User: The target is the Immunity protein 35 domain-containing protein from Bacteroides fragilis, and the binder is a nanobody, numbered sequentially along its chain.

Target sequence: METKHLSAKEAMELAVQKREKELSLDVIMESIRERALNGFDYWMTFGVVTEKEEKFLRDNRYRISRFGNGCVQVYWKPKQA

Starting binder: QVQLVESGGGLVQSGDSLRLSCTASGRSVSNMMMGWYRQAPGKRRELVADINPFLQPGYADSVKGRFTISRDNTKDTVYLQMNSLKPEDTAVYYCNAHNLFTQRNYWGKGTQVTVSS

Predicted structure:
Amino acid sequence: METKHLSAKEAMELAVQKREKELSLDVIMESIRERALNGFDYWMTFGVVTEKEEKFLRDNRYRISRFGNGCVQVYWKPKQA
Amino acid sequence: QVQLVESGGGLVQSGDSLRLSCTASGRSVSNMMMGWYRQAPGKRRELVADINPFLQPGYADSVKGRFTISRDNTKDTVYLQMNSLKPEDTAVYYCNAHNLFTQRNYWGKGTQVTVSS
Repeated sequence: METKHLSAKEAMELAVQKREKELSLDVIMESIRERALNGFDYWMTFGVVTEKEEKFLRDNRYRISRFGNGCVQVYWKPKQA
Repeated sequence: QVQLVESGGGLVQSGDSLRLSCTASGRSVSNMMMGWYRQAPGKRRELVADINPFLQPGYADSVKGRFTISRDNTKDTVYLQMNSLKPEDTAVYYCNAHNLFTQRNYWGKGTQVTVSS
């Protein structure tokens, strides 16, 4: 039995599988909108929030916490003084 | 592949308490966001309370201090304890399971809660 190196096709398939878990910005923002309209102050997901999406959220004054278990929490009400 | 069945609804008077239960089957929901929504006639369905896999609850402003959500992952069941009920709480209450990885939602068929004055 031969041990085979990872082919370019196999590497591409792995990258596609990873990207299938990435949340679109539209999904993220609509989820936040729904929770905010109901008076909630955070949203959480185990889905992938990309670095670009995190930057967009921080630039728009959201707080983001990332946890070692893959959870991402996004808050839009600041800590009160 | 998740079926949700609510129970515990009914007709009560203002000031009474009710406890709703929702049991999931098909697969474990321990890693899902579990929640309760409600819809009154002519109104949009609104999120009432949810509880994440780490047992942290969240509540809509209209129910804070009166409602308590909890979950028992060994029974795949979520509960809503509703105290100090008001006529404004009258609605069909729906259980929701939200897959935090895929964003897929599963819904129960709902249970009617009616609070008379």

All structures and binding effects here are model predictions, not experimental findings.

In the first step, should the binder with N52H+L100A bind worse than the starting template?

Expert: Yes, it is predicted to bind worse. In the binder's CDR2, Asn52 hydrogen-bonds to target Tyr42 and touches Met44. In CDR3, Leu100 lies against target Met44, Thr45 and Phe46, with backbone hydrogen bonds to Thr45, Phe46 and Gly47. The variant has no reliable pose, and neither replacement can be blamed alone.

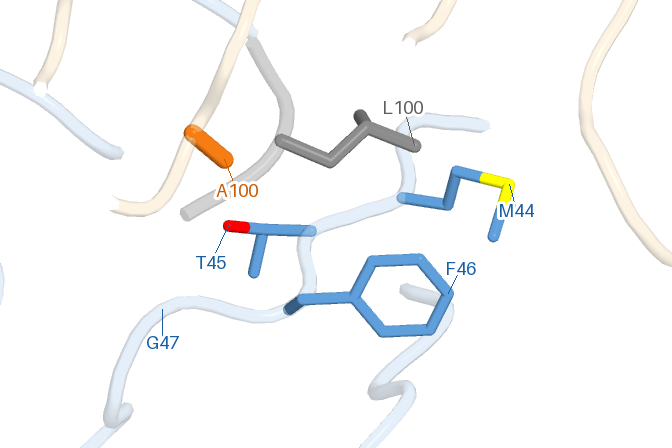
L100A laid onto the template's pose, with the old side chain gray, the new one orange, and target Met44, Thr45, Phe46 and Gly47 blue. Each close-up shows one of several predicted models, with close polar atoms joined by dashes; the discussion ignores those that don't recur across predictions.

User: What is the expected affinity change for L100M?

Expert: A decrease. Methionine is hydrophobic like leucine, but unbranched and more flexible. It may settle less readily against target Met44 and Phe46 in this template, though its placement is too uncertain to tell.

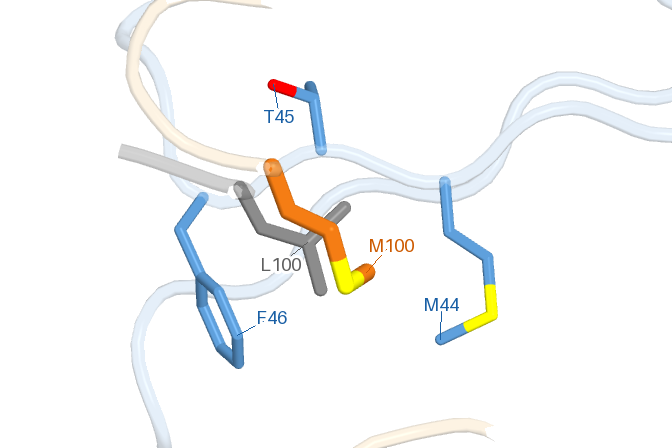
L100M beside target Met44, Thr45 and Phe46.

User: Would N52S be a step backward?

Expert: Yes, predicted binding worsens. Serine can form hydrogen bonds, but it is shorter than asparagine and may not reach target Tyr42 or Met44. Without a dependable pose, that remains an inference.

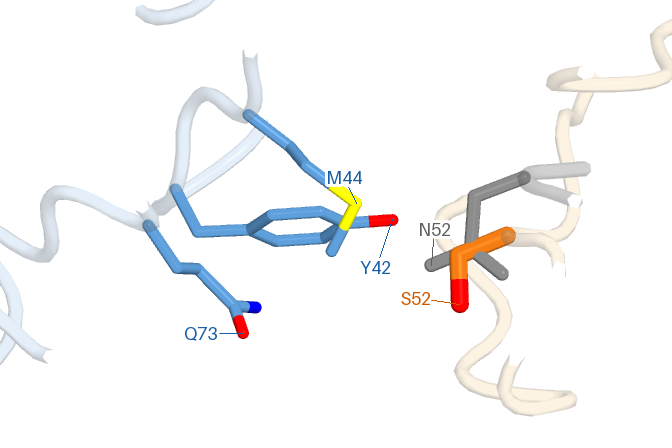
N52S with target Tyr42, Met44 and Gln73.

User: Would N52H+Q56M disrupt binding?

Expert: Yes, the model predicts weaker binding. A bulkier ring replaces the binder's Asn52 amide, while methionine replaces Gln56, a CDR2 residue that only grazes target Tyr42 and Gln73. The new contacts are unresolved, and the starting design remains the template.

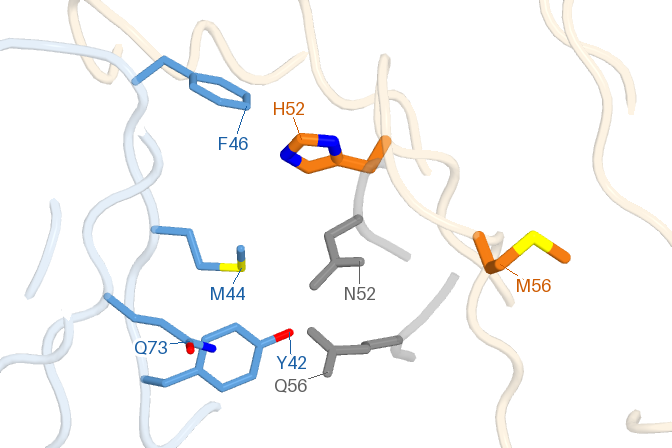
N52H+Q56M near target Tyr42, Met44, Phe46 and Gln73.

User: Should Q103H bind worse than the template?

Expert: No, it is predicted to bind better. Gln103 in CDR3 touches target Leu23 and hydrogen-bonds to Thr45. Histidine keeps both interactions and adds packing against target Trp43 and Thr45, probably because its flat ring offers more surface while remaining polar. Q103H joins the template.

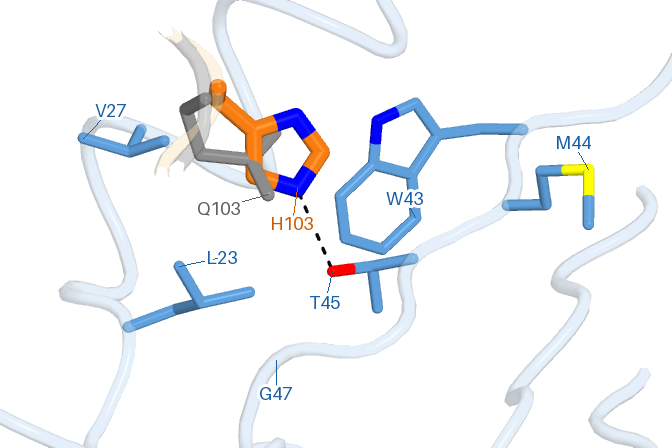
Q103H among target Leu23, Trp43, Thr45 and their neighbors.

User: How is affinity expected to change with N52L+L100Y?

Expert: A large decrease is predicted. Leucine at binder position 52 has no side-chain group to hydrogen-bond with target Tyr42, and tyrosine at 100 may crowd target Met44 and Phe46. No trustworthy pose emerges to test either idea.

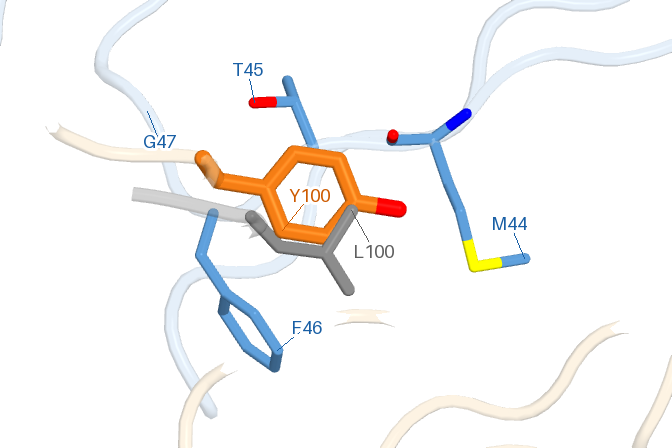
L100Y beside target Met44, Thr45, Phe46 and Gly47.

User: Would D50E set this binder back?

Expert: No, it is a predicted step forward. Asp50 in CDR2 forms a salt bridge with target Arg35. Glutamate keeps that bridge and also rests against target Phe40, so its extra methylene seems to add useful reach without sacrificing charge. D50E is carried forward.

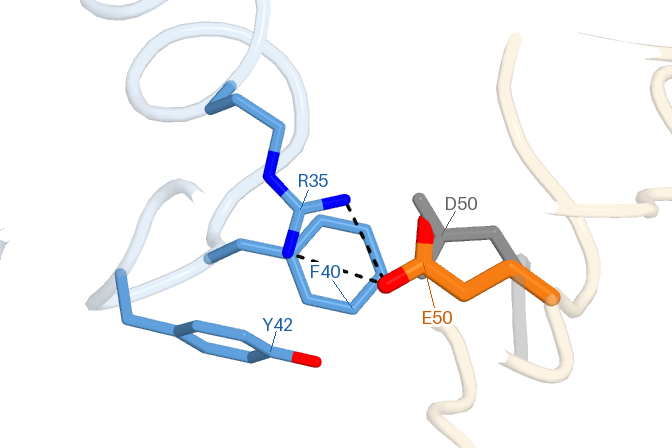
D50E with target Arg35, Phe40 and Tyr42.

User: Would F101Y disrupt binding?

Expert: No, modelled binding looks undisturbed. Either aromatic ring at this CDR3 position sits against target Phe46, and tyrosine's hydroxyl gains no evident partner. The template keeps Phe101.

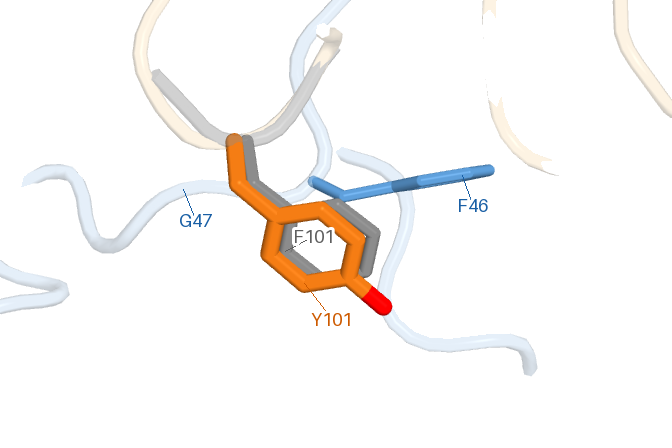
F101Y next to target Phe46 and Gly47.

User: Should F101P bind worse than the template?

Expert: Yes, far worse in the prediction. Proline removes the aromatic ring that meets target Phe46 and restricts the backbone, which could distort the neighboring hydrogen bonds of binder Leu100. The variant cannot be placed with confidence.

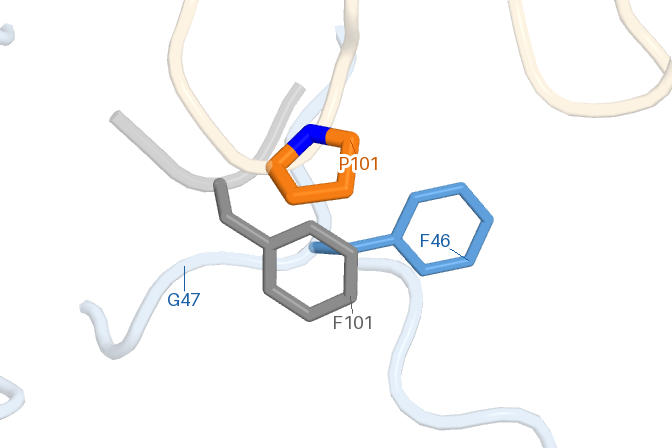
F101P next to target Phe46 and Gly47.

User: What is the expected affinity change for M33R?

Expert: An increase. Met33 in CDR1 touches target Met44, whereas arginine lies against target Arg35, bringing like charges together. The binder also loses the contacts of Asn52 with target Met44 and of Pro53 with target Phe46. Arginines can stack despite their charge, but these contacts do not readily explain the gain. M33R enters the template.

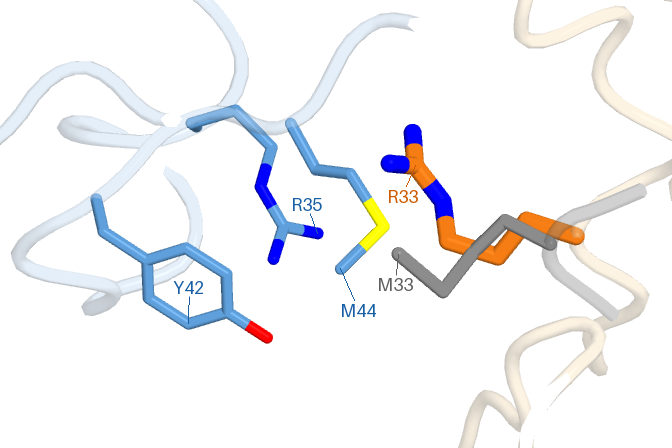
M33R with target Arg35, Tyr42 and Met44.

User: Would R33L be a step backward?

Expert: Yes, computed binding worsens. Leucine hardly reaches target Arg35, although binder Pro53 regains its contact with target Phe46. This suggests that arginine's long reach toward Arg35 is worth more than the recovered contact. The template keeps Arg33.

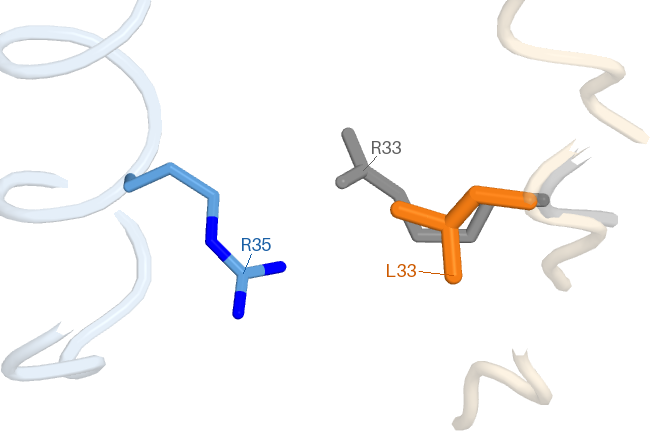
R33L near target Arg35.

User: Would L100F disrupt binding?

Expert: Yes, severely, according to the model. Like leucine, phenylalanine contacts target Met44 and Phe46 and makes backbone hydrogen bonds to Thr45 and Phe46. The contacts therefore leave the loss unexplained, though the rigid ring may fit this site poorly.

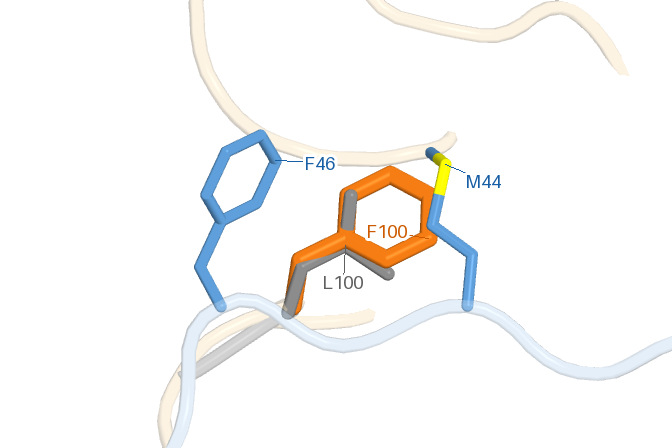
L100F beside target Met44 and Phe46.

User: Should H103R bind worse than the template?

Expert: Yes, it is predicted to bind far worse. Binder His103 fits against target Leu23, Trp43 and Thr45 and hydrogen-bonds to Thr45. A longer, positively charged side chain may be hard to accommodate in that partly hydrophobic spot, but where arginine would sit is uncertain.

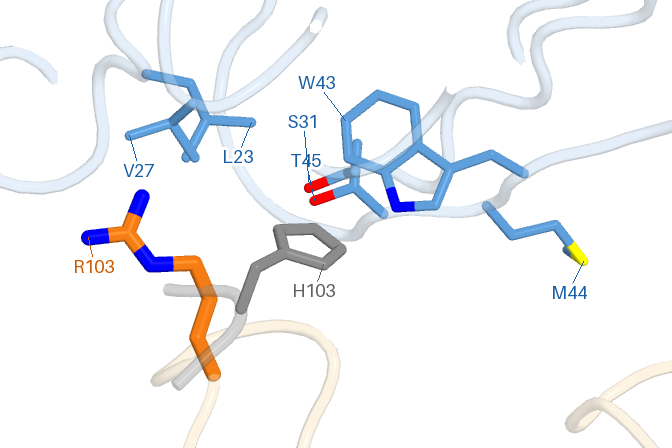
H103R among target Leu23, Val27, Ser31, Trp43, Met44 and Thr45.

User: What affinity change is expected for F54Y+L100S?

Expert: A decrease. Binder Phe54, in CDR2, and Leu100 both touch target Met44 and Phe46. Tyr54 retains only the Phe46 contact, while Ser100 keeps the backbone hydrogen bonds but loses the packing. Reduced hydrophobic contact is a plausible cause, though each replacement's share is unknown.

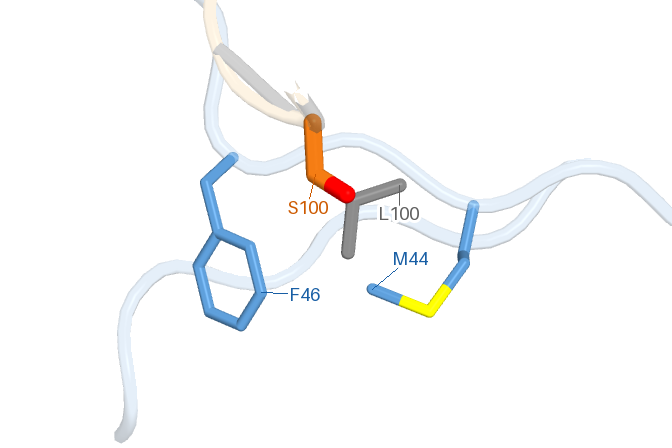
L100S beside target Met44 and Phe46.

User: Would L100M+F101Y be a step backward?

Expert: No, the model makes it a step forward. Binder Met100 preserves leucine's packing and backbone hydrogen bonds, Tyr101 still meets target Phe46, and binder Pro53 regains contact with that ring. Earlier, L100M alone lowered predicted binding and F101Y alone changed little. The gain may thus depend on their pairing or on replacements adopted since. Both join the template.

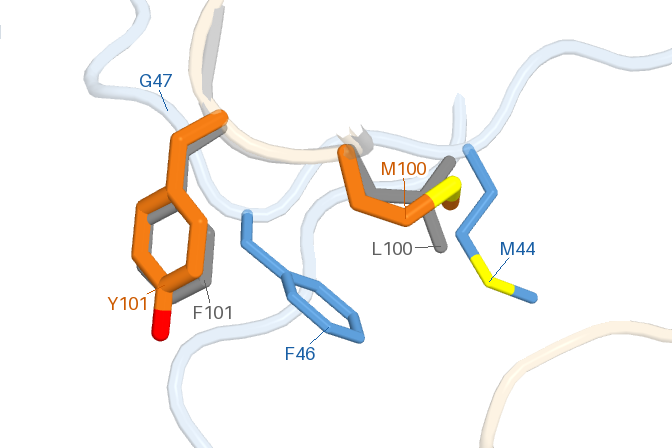
L100M+F101Y with target Met44, Phe46 and Gly47.

User: Would N31D+T102D disrupt binding?

Expert: No, predicted binding stays about the same. Before and after, position 31 in CDR1 only brushes target Phe46, and position 102 in CDR3 only skims target Leu23 and Val27. The new negative charges probably lie too near the rim to matter much. The template is unchanged.

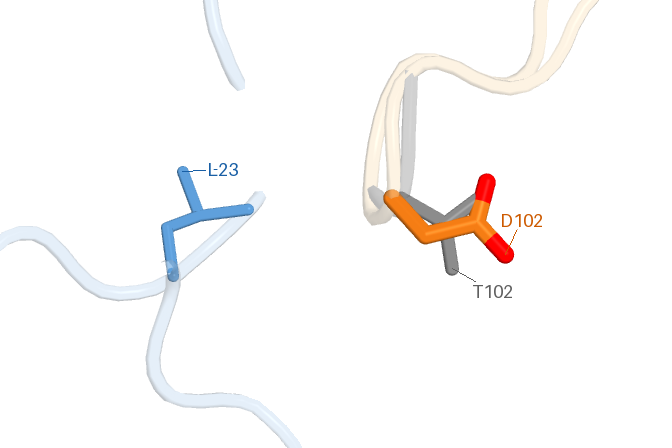
T102D near target Leu23.

User: Should Y101F+H103G bind worse than the template?

Expert: Yes, much worse by prediction. Phenylalanine retains a ring for target Phe46, but glycine removes the side chain that meets target Leu23, Trp43 and Thr45, and may loosen the loop. H103G seems the likelier cause, although it is not isolated and the variant's pose is unreliable.

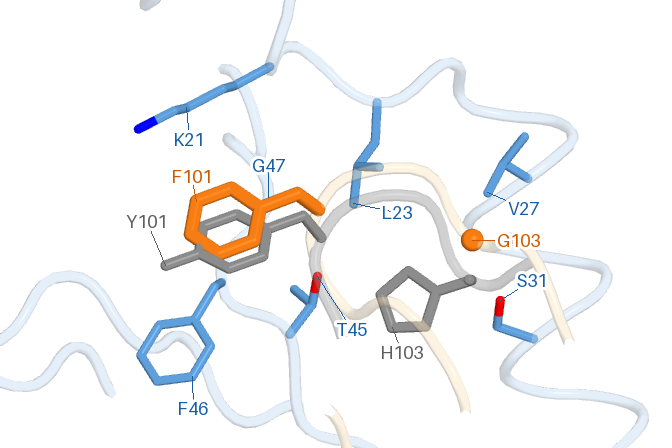
Y101F+H103G amid target residues including Leu23, Thr45 and Phe46.

User: What is the expected affinity change for E50Q+Y101M?

Expert: A large decrease. Glutamine lacks the charge for binder Glu50's salt bridge to target Arg35, and methionine gives up the aromatic ring against target Phe46. Either loss could matter, and the model finds no convincing arrangement for this variant.

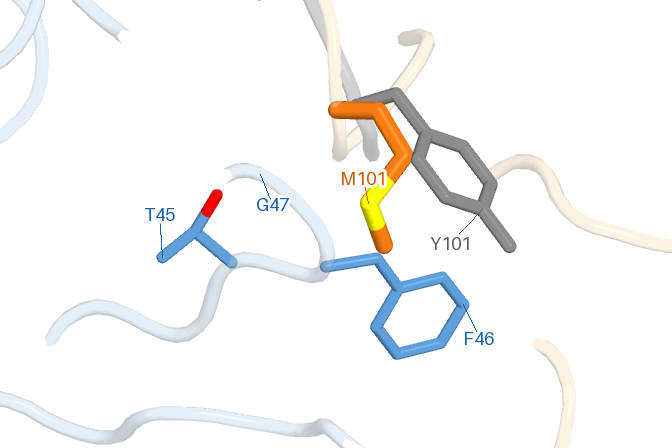
Y101M laid onto the template's pose, with target Thr45, Phe46 and Gly47.

User: Which design is best overall?

Expert: The template carrying M33R+D50E+L100M+F101Y+Q103H. It is predicted to bind far better than the start, and its interface is modelled with confidence.

Final binder: QVQLVESGGGLVQSGDSLRLSCTASGRSVSNMRMGWYRQAPGKRRELVAEINPFLQPGYADSVKGRFTISRDNTKDTVYLQMNSLKPEDTAVYYCNAHNMYTHRNYWGKGTQVTVSS

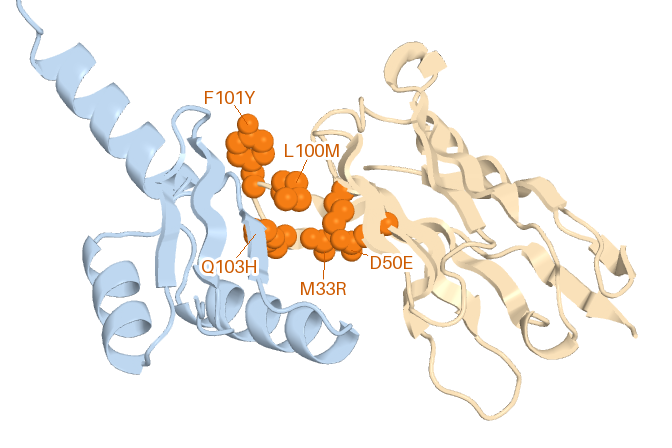
The whole final complex, with the target pale blue, the binder pale orange, and side chains that differ from the start as orange spheres.

User: What does this target want from a binder?

Expert: The predictions favor hydrophobic cover over target Met44 and Phe46. Binder Phe54 and Met100 touch both, Pro53 and Tyr101 add to the cover of Phe46, and Met100's backbone hydrogen-bonds to target Thr45 and Phe46. Binder position 101 suits an aromatic ring, and position 100 suits leucine or, alongside Tyr101 in the later template, methionine.

Around that patch, they favor histidine at binder position 103, which combines packing on target Leu23 and Trp43 with a hydrogen bond to Thr45. At target Arg35, they favor binder Glu50 for the salt bridge and, less intuitively, Arg33. The binder's framework Leu47 touches target Asn38 and Phe40, but is never varied.

In the binder, the predictions argue against phenylalanine at 100, proline at 101, arginine at 103, leucine at 33 and serine at 52. Every variant replacing Asn52 fares worse, although it is not a main contact in the final design. Small residues at 100 or 103 and a neutral residue at 50 also look unfavorable, but that evidence comes only from paired replacements.